# Reshaping a helical minibinder against IagB

The binder covered a largely helical surface of the invasion protein IagB from Acidithiobacillus, where a cluster of aromatic side chains lies beside an arginine and a short aliphatic ridge. All structures and effects on binding here were a model's predictions, plausible perhaps, but never measured.

Target sequence: MFVHDSFHGTPISCIQQASRTYAVPRRDIFALMKNEGGTPGIAVRDSNGTQDLGPMQVNTCHLPFLRSYGYSYRVLKNNACANVMAGTWVFARCLAITGNLLSAAACYNAGPGNLAAAWQDGYVQRFAAHLGLQIQGAPIQSQPSAIPAGLSIGG

Starting binder, 68 residues: MNFDEFFDTSSLTEEERPVYELFKALLEEAGGDKEIQRRVFRHFKARHPEFMEKLLGSNADKFAEFLR

This is the structural model for those sequences.
């Protein structure tokens, strides 16, 4: 007998594989997916002309880099396992750039050059809440331009 | 700047390949910004210690000094 477990249309085994590959705890991936609210086949247009794709709402600004790993627009939009692997790559990239979990969530949402927008929109606060983290009374604001302009991929 | 002289990729697994590509891409995209490159280095040392040991081997101290 087989038990089929999924989260936002994504097999749990794929989430575990992404977690293992990039050393991102599953709870962080779940929190991002809860914040994003995506599912396979979803494409949401962003105000800057890009789109957010699939379960993790991976932004199309990452396509120039992701294509070298076989991640086309269609794959990111429709293939849940590929989407979660790519989205976890984006978050791992953000963790490496910012060095901080909450800043990495801001980076995931708004890009490394616009962290303040994610705080202002409540994205980071919702991410922290999904993890059971308290951010009241702590420095919760990040410098909007802490990342050099030469690292524009996420922005 | 050519980071490849510090790296030994001969024993990386298929699962480690994407980690290597991310690490290399982040170092190159930092464009010589040593603060960002050191942050990337610390991140990978903390999260991927076995991968980093394979990749750098005896070059670890030399690479850390290169990023200083």
């Amino acid at each position: 007998m087989f038990v089929h477990d999924s989260f936002h249309g994504t097999p749990i085994s794929c989430i575990q594989q992404a977690s293992r590959t990039y050393a991102v705890p599953r709870r962080d991936i779940f929190a991002l997916m809860k914040n994003e609210g995506g599912t396979p086949g979803i494409a949401v247009r962003d105000s800057n002309g890009t789109q957010d794709l699939g379960p993790m709402q991976v932004n199309t600004c990452h396509l120039p880099f992701l294509r070298s790993y076989g991640y086309s627009y269609r794959v990111l939009k429709n293939n849940a396992c590929a989407n979660v692997m790519a989205g976890t790559w984006v978050f791992a990239r953000c963790l490496a750039i910012t060095g901080n979990l909450l800043s990495a969530a801001a980076c995931y949402n708004a890009g490394p050059g616009n962290l303040a927008a994610a705080w202002q929109d409540g994205y980071v606060q919702r991410f922290a809440a999904h993890l059971g983290l308290q951010i009241q009374g702590a420095p919760i604001q990040s410098q909007p331009s802490a990342i050099p302009a030469g690292l524009s991929i996420g922005g | 700047m050519n980071f490849d002289e510090f790296f030994d990729t001969s024993s990386l697994t298929e699962e480690e390949r994407p980690v290597y590509e991310l690490f290399k891409a982040l170092l190159e995209e930092a464009g010589g910004d040593k603060e960002i490159q050191r942050r990337v280095f610390r991140h990978f040392k903390a999260r991927h210690p076995e991968f980093m040991e394979k990749l750098l081997g005896s070059n670890a101290d030399k690479f850390a000094e290169f990023l200083r």

The binder's helix 1 lay across target Y22, Y69, W89 and R93, while helix 2 followed the ridge from target L95 to G99. A script chose the changes, all in the binder, and applied them to the current lead, initially the starting design.

## Both helices and the ridge

L26F/E29R/I36Y/R47K replaced residues that met the target at R93 and I97 (L26), R93 through a salt bridge (E29), P148 and L151 (I36), and the A23 backbone (R47). The candidate scored far below the start. It bound in a different pose, with F26, R29 and Y36 around target C61 and K47 without a steady partner. Placing a positive charge opposite target R93 may have helped dislodge it.

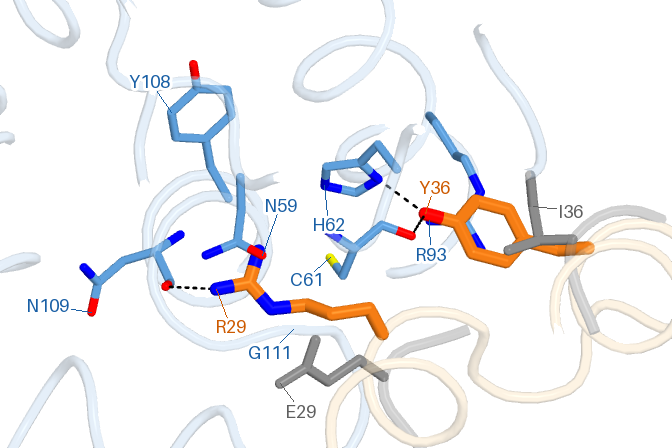
E29R and I36Y overlaid near target C61, H62 and R93, with old side chains gray, new ones orange and target residues blue. Throughout, dashed lines are the polar contacts of just the one model drawn; the text goes by what most predictions agree on, which may be fewer bonds.

In E15R/L26S/H43Y, the outgoing E15 had grazed target R20 and T21, L26 had rested on R93 and I97, and H43 on L95 and A96. The set was expected to enhance affinity greatly and became the current lead. Y43 kept the histidine's partners, perhaps covering them better with its larger ring. S26 made only light contact, while binder P18, A25 and E29 gained packing against target T21, W89 and I97, respectively, suggesting that helix 1 had settled closer. R15 sat near the like-charged target R20, which did not explain the gain.

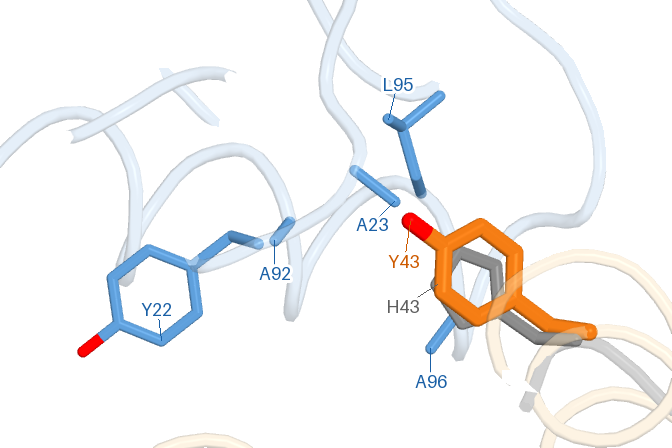
H43Y beside target A92, L95 and A96.

## Helix 1 and the aromatic cluster

E21N/S26D/E29L altered a hydrogen bond to target Y69 (E21), light contacts around R93 (S26), and contacts with I97, I153 and the G154 backbone (E29). It scored far below the current lead, and no reliable binding mode emerged. An aspartate near target A96 and I97 may have been costly to shield from water.

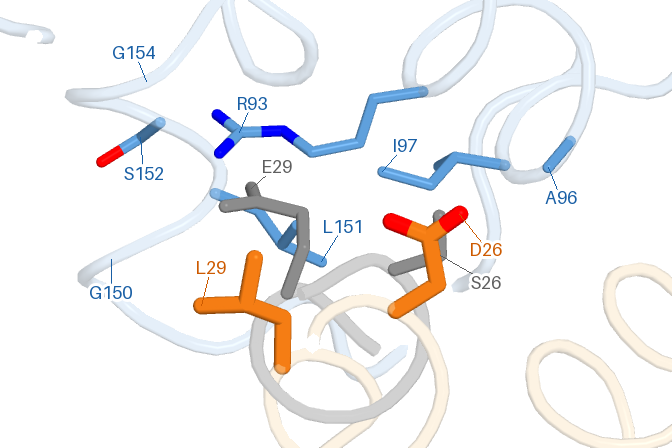
E29L and S26D near target R93, I97 and G154.

Next came P18R/E21F/A25G/R47Y. P18 had lain against target T21 and Y22, E21 against Y69, and A25 against F65 and W89, while R47 had bonded to the A23 backbone. This candidate scored above the current lead and replaced it, carrying E15R/L26S/H43Y along.

F21 nestled among target F65, L66, Y69 and W89, surroundings that suit a nonpolar ring. R18 kept the proline's partners, reached target Y69 and M85, and hydrogen-bonded to Y71. G25 and Y47 touched the target only lightly, and R15 gained a bond to the target R20 backbone. The wider coverage by R18 and F21 was the likeliest explanation, though neither was tested alone.

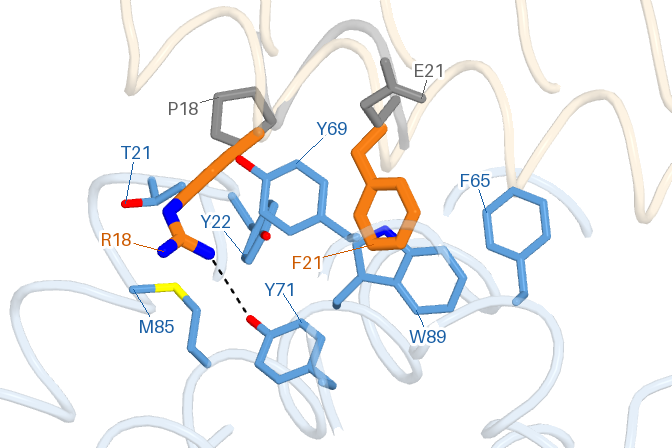
P18R and E21F among target Y22, F65, Y69, Y71 and W89.

## The middle of the interface

R18Q/R39Y/Y43V changed the arginine reaching target Y71, the arginine bonded to the I97 backbone, and the ring over L95 and A96. Affinity was expected to drop sharply. The model could not place the binder with confidence, possibly because glutamine and valine were too short to preserve the packing.

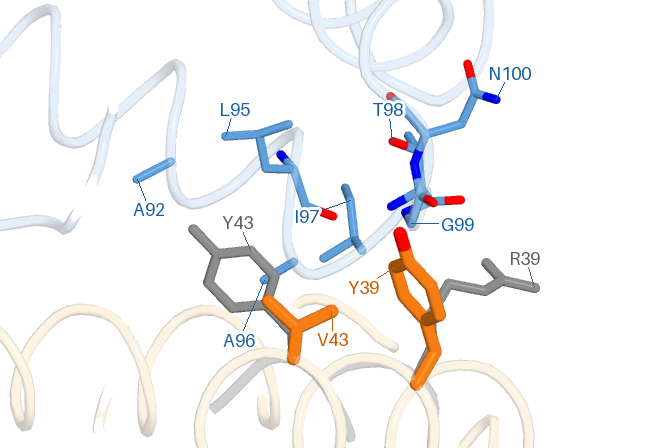
R39Y and Y43V overlaid along target L95, A96, I97 and T98.

F21Y/L22R/R39K involved F21 in the aromatic cluster, L22 between target Y22, W89, A92 and R93, and R39 on the ridge. The candidate fell far below the current lead, with no dependable pose. R22 would have brought a charge into a mostly nonpolar hollow beside target R93, a plausible source of trouble.

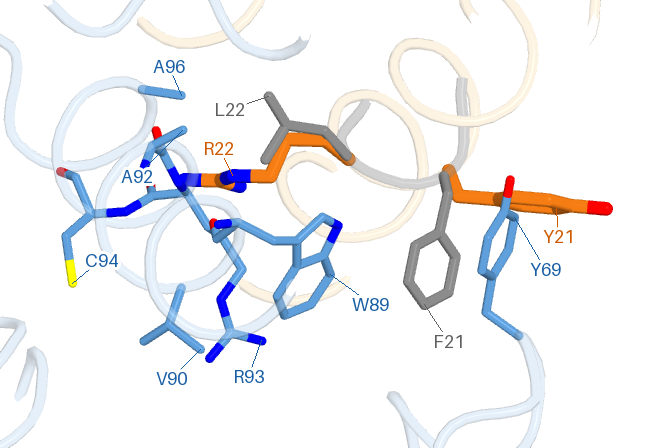
L22R and F21Y overlaid near target Y69, W89 and R93.

R15K/R18M/F21L/L22F ran along helix 1, whose old residues had met the target at the R20 backbone, Y71, the aromatic cluster and the hollow, respectively. A large reduction in affinity was expected, and placement was uncertain. Methionine could not reproduce the arginine's hydrogen bond, and leucine offered less surface than F21.

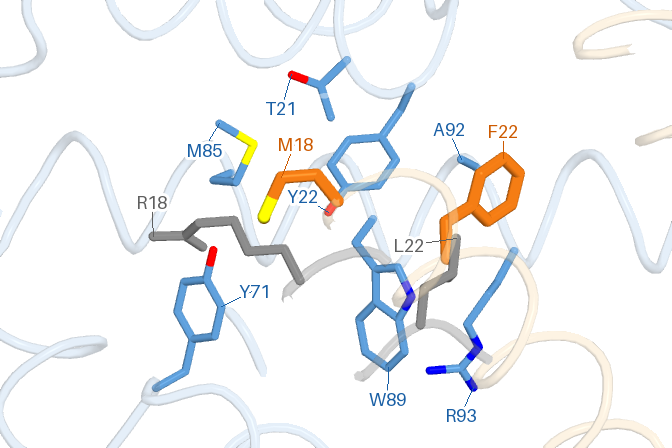
L22F and R18M near target Y22, Y71 and W89.

In F21Y/L22P/E29D/R39M, the changes fell on F21 and L22, both against target W89, on E29, again paired with R93 in this lead, and on R39 at the I97 backbone. It scored far lower and had no convincing pose. Proline probably disturbed helix 1, and the shorter aspartate may have struggled to reach target R93.

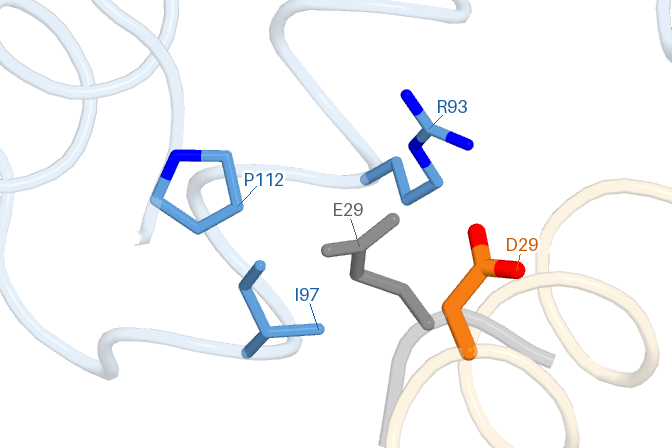
E29D overlaid beside target R93, I97 and P112.

L22I/G25Y/F44W reshaped the leucine in the hollow, along with G25, which skimmed target F65, W89 and R93, and F44, which brushed A96. Expected affinity was much reduced, without a trustworthy complex. A tyrosine where glycine had faced the target may have held the helix away.

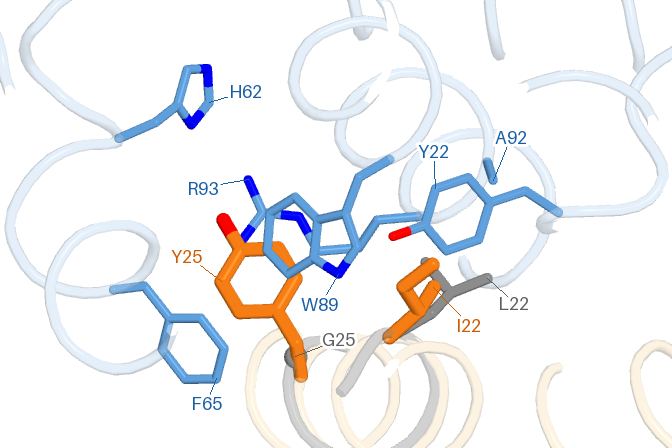
L22I and G25Y overlaid near target Y22, F65, W89 and R93.

F21W/L22I/S26N changed both hydrophobic neighbours of target W89 and the serine lightly touching R93, A96 and I97. The score was far below the current lead's, and the binding mode was unresolved. A bulkier ring and a side chain branched near the backbone may have fitted poorly despite remaining hydrophobic.

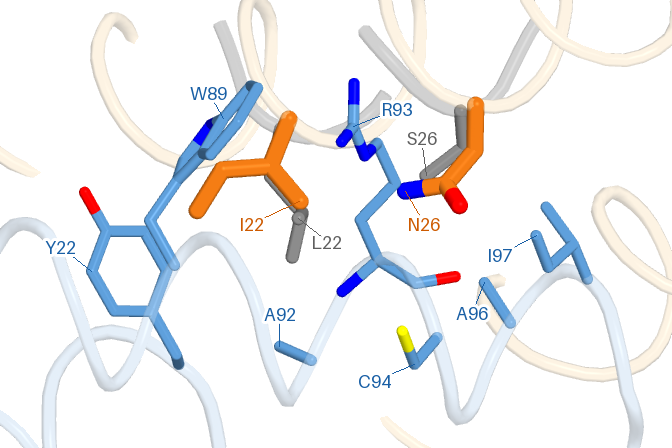
L22I and S26N overlaid near target W89, R93 and A96.

## Around target R93 and I97

V19T/K24V/E29Y/R39L combined peripheral positions, V19 near target T21 and Y22 and K24 near F65, with the R93 salt bridge (E29) and the I97 backbone bond (R39). It was expected to reduce affinity substantially. T19 and V24 remained marginal, Y29 packed against target R93, I97 and P112, and L39 only brushed A96 and I97. Binder R18 also lost target M85. Packing apparently could not compensate for the missing polar interactions.

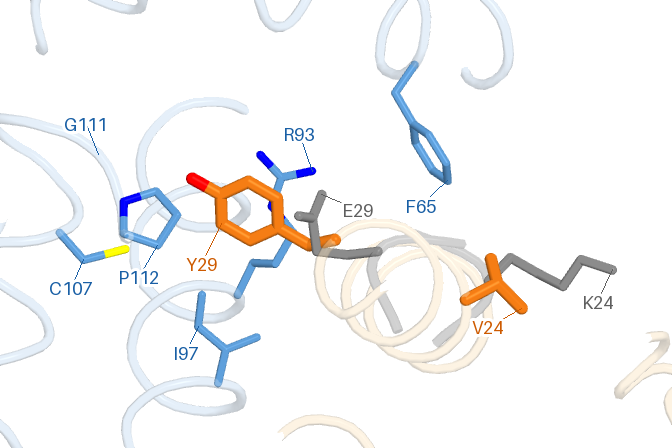
E29Y and K24V near target F65, R93, I97 and P112.

Before F21L/S26W/E29S/Y43I, F21 had sat in the aromatic cluster, S26 and E29 by target R93, and Y43 on L95 and A96. The candidate scored far below the current lead and could not be positioned reliably. Tryptophan may have crowded position 26, while serine gave up the charge pairing.

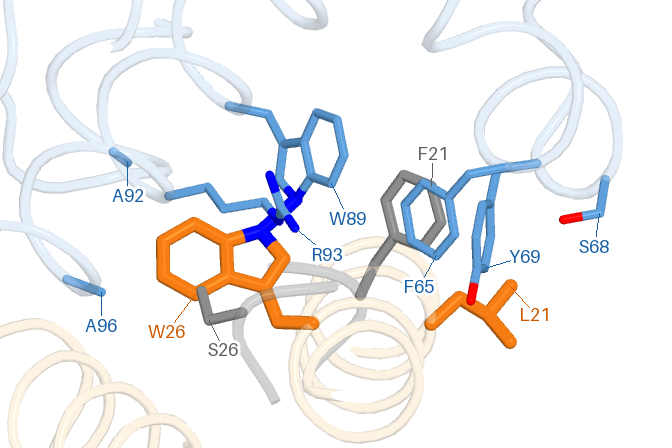
S26W and F21L near target Y69, W89, R93 and A96.

## Packing from target Y22 to the ridge

R18A/V19W/L22Q/V40F replaced the arginine spanning target Y22 to Y71, a valine grazing T21 and Y22, the leucine in the hollow, and a valine on A96 and I97. Much weaker affinity was expected, and no clear pose was found. Alanine would have removed most of the packing at position 18, and glutamine would have put a polar group in the hollow.

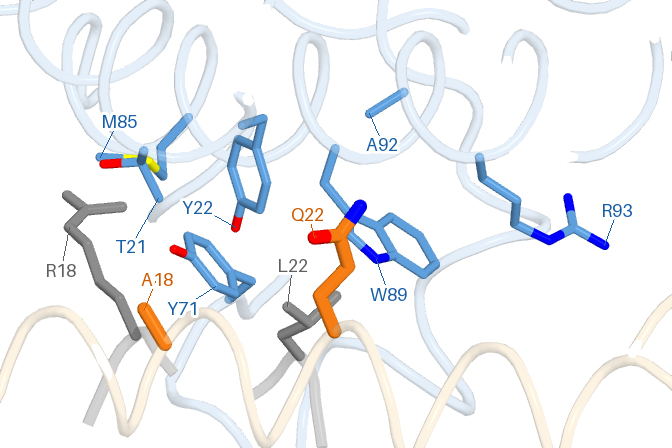
L22Q and R18A near target Y22, Y71, M85 and W89.

R18P/F21W/E29Q/Y43F altered the partners of target Y71, the aromatic cluster, R93, and L95 and A96, respectively. It scored far below the current lead. The pose shifted, leaving P18 on target T21 alone and W21 against Y69 and Y71. Q29 hydrogen-bonded to target H62 and R93, and F43 added G99 and L151, but R15 and R39 lost their bonds to the target backbone. The new contacts seemingly did not repay those lost.

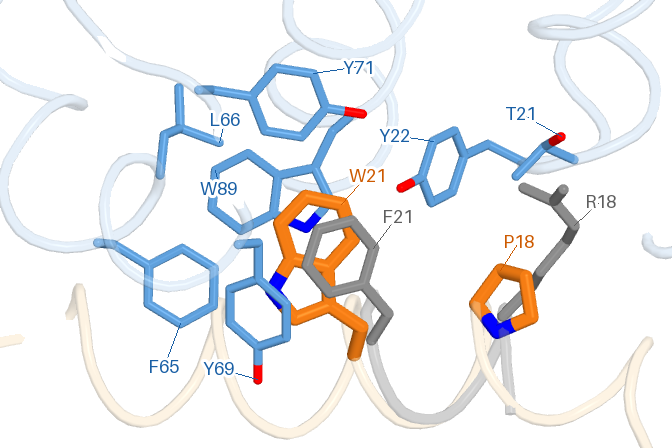
F21W and R18P overlaid near target T21, Y69, Y71 and W89.

F21M/E29N/I36L/R39S changed the ring in the aromatic cluster and the residues gathered around target I97. Affinity was expected to fall steeply. In a displaced pose, M21 merely grazed target Y22, while N29, L36 and S39 had no steady partners, and binder V40 lost target I97. Weakening both ends of the site together probably let the binder slide.

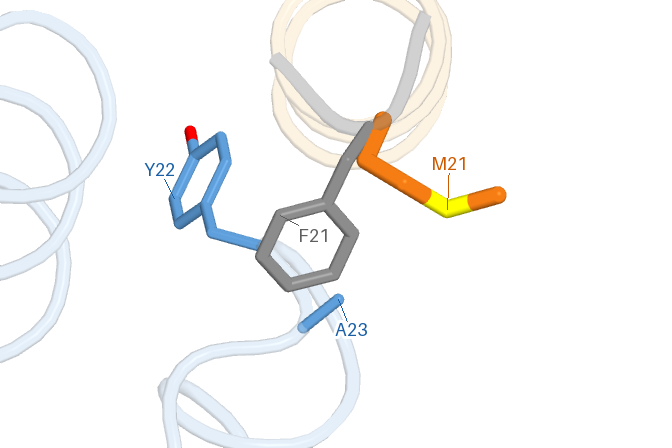
F21M overlaid near target Y22 and A23.

## The rim of the site

R15K/E28P/Y43I/Y47M touched the edges, where R15 had bonded to the target R20 backbone, E28 had leaned on F65, Y43 had covered L95 and A96, and Y47 had brushed A23. The candidate scored far lower, with its placement in doubt. A helix-distorting proline and the loss of the ring at position 43 were both plausible causes.

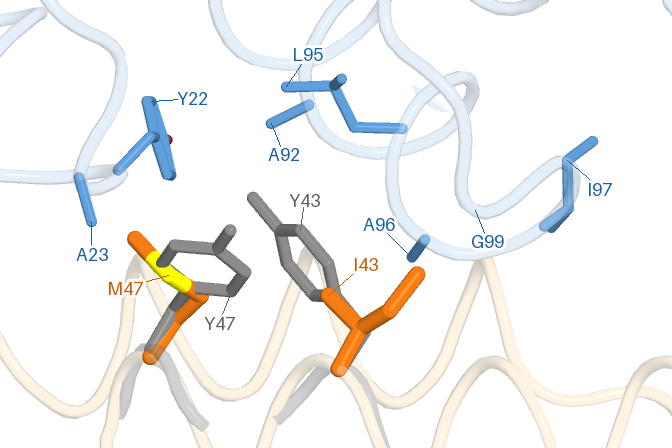
Y43I and Y47M overlaid near target A23, L95 and A96.

With R15T/F21L/S26Q/I36W, the affected target contacts were the R20 backbone, the aromatic cluster, the surface by R93, and I97, respectively. The set was expected to reduce affinity heavily and yielded no credible pose. Leucine may have underfilled the cluster while the larger Q26 and W36 crowded the ridge.

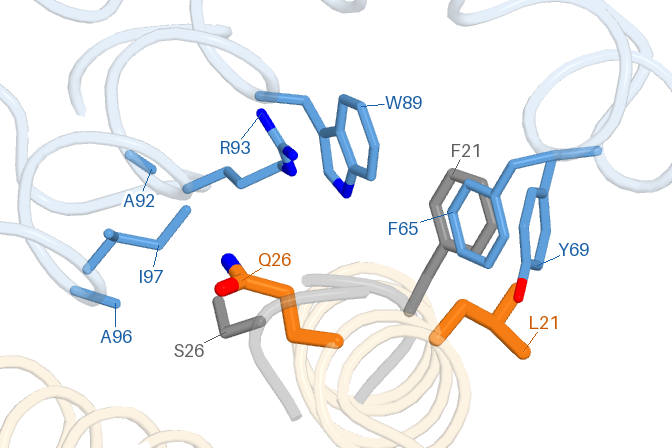
F21L and S26Q near target F65, W89, R93 and I97.

R15I/R18V/L22F/E28Q replaced the arginines bonded to target R20 and Y71, the leucine in the hollow, and the glutamate on F65. It scored far below the current lead. F22 kept the leucine's partners, and binder R17 gained a backbone hydrogen bond to target Y69. However, I15 had no steady contact, V18 retained only target Y22, and Q28 scarcely met F65. Losing the arginines' reach probably mattered most.

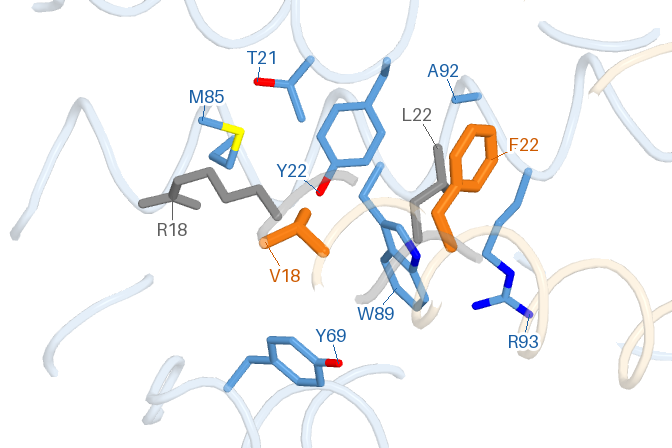
L22F and R18V near target Y22, Y69, M85 and W89.

## What this target wants

The best design carried E15R/P18R/E21F/A25G/L26S/H43Y/R47Y. It scored far above the start, and its interface was predicted with confidence.

Final binder: MNFDEFFDTSSLTERERRVYFLFKGSLEEAGGDKEIQRRVFRYFKAYHPEFMEKLLGSNADKFAEFLR

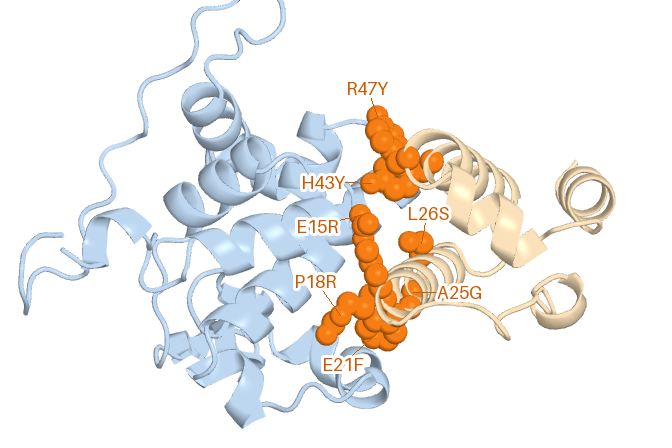
The whole final complex, with the target pale blue, the binder pale orange and side chains that differ from the start as orange spheres.

The predictions favored a hydrophobic centre on helix 1: phenylalanine at binder position 21 among target F65, L66, Y69 and W89, and leucine at 22 between target Y22, W89, A92 and R93. They favored small residues at 25 and 26, presumably to let the helix lie close. On helix 2, they favored I36, V40 and the ring of Y43 over target L95 to I97.

Around this packing, the preferred side chains were long and charged: arginines at binder positions 15, 18 and 39 for hydrogen bonds to the target's R20 backbone, Y71 and I97 backbone, and glutamate at 29 to pair with target R93.

The predictions argued against shortening those side chains, placing positive charge opposite target R93, adding bulk at 25 or 26, and putting proline or polar groups into the hydrophobic centre. Even similar replacements at 21 and 22 appeared only in candidates that scored far lower. Because every candidate combined several changes, these preferences remained inferences about individual positions.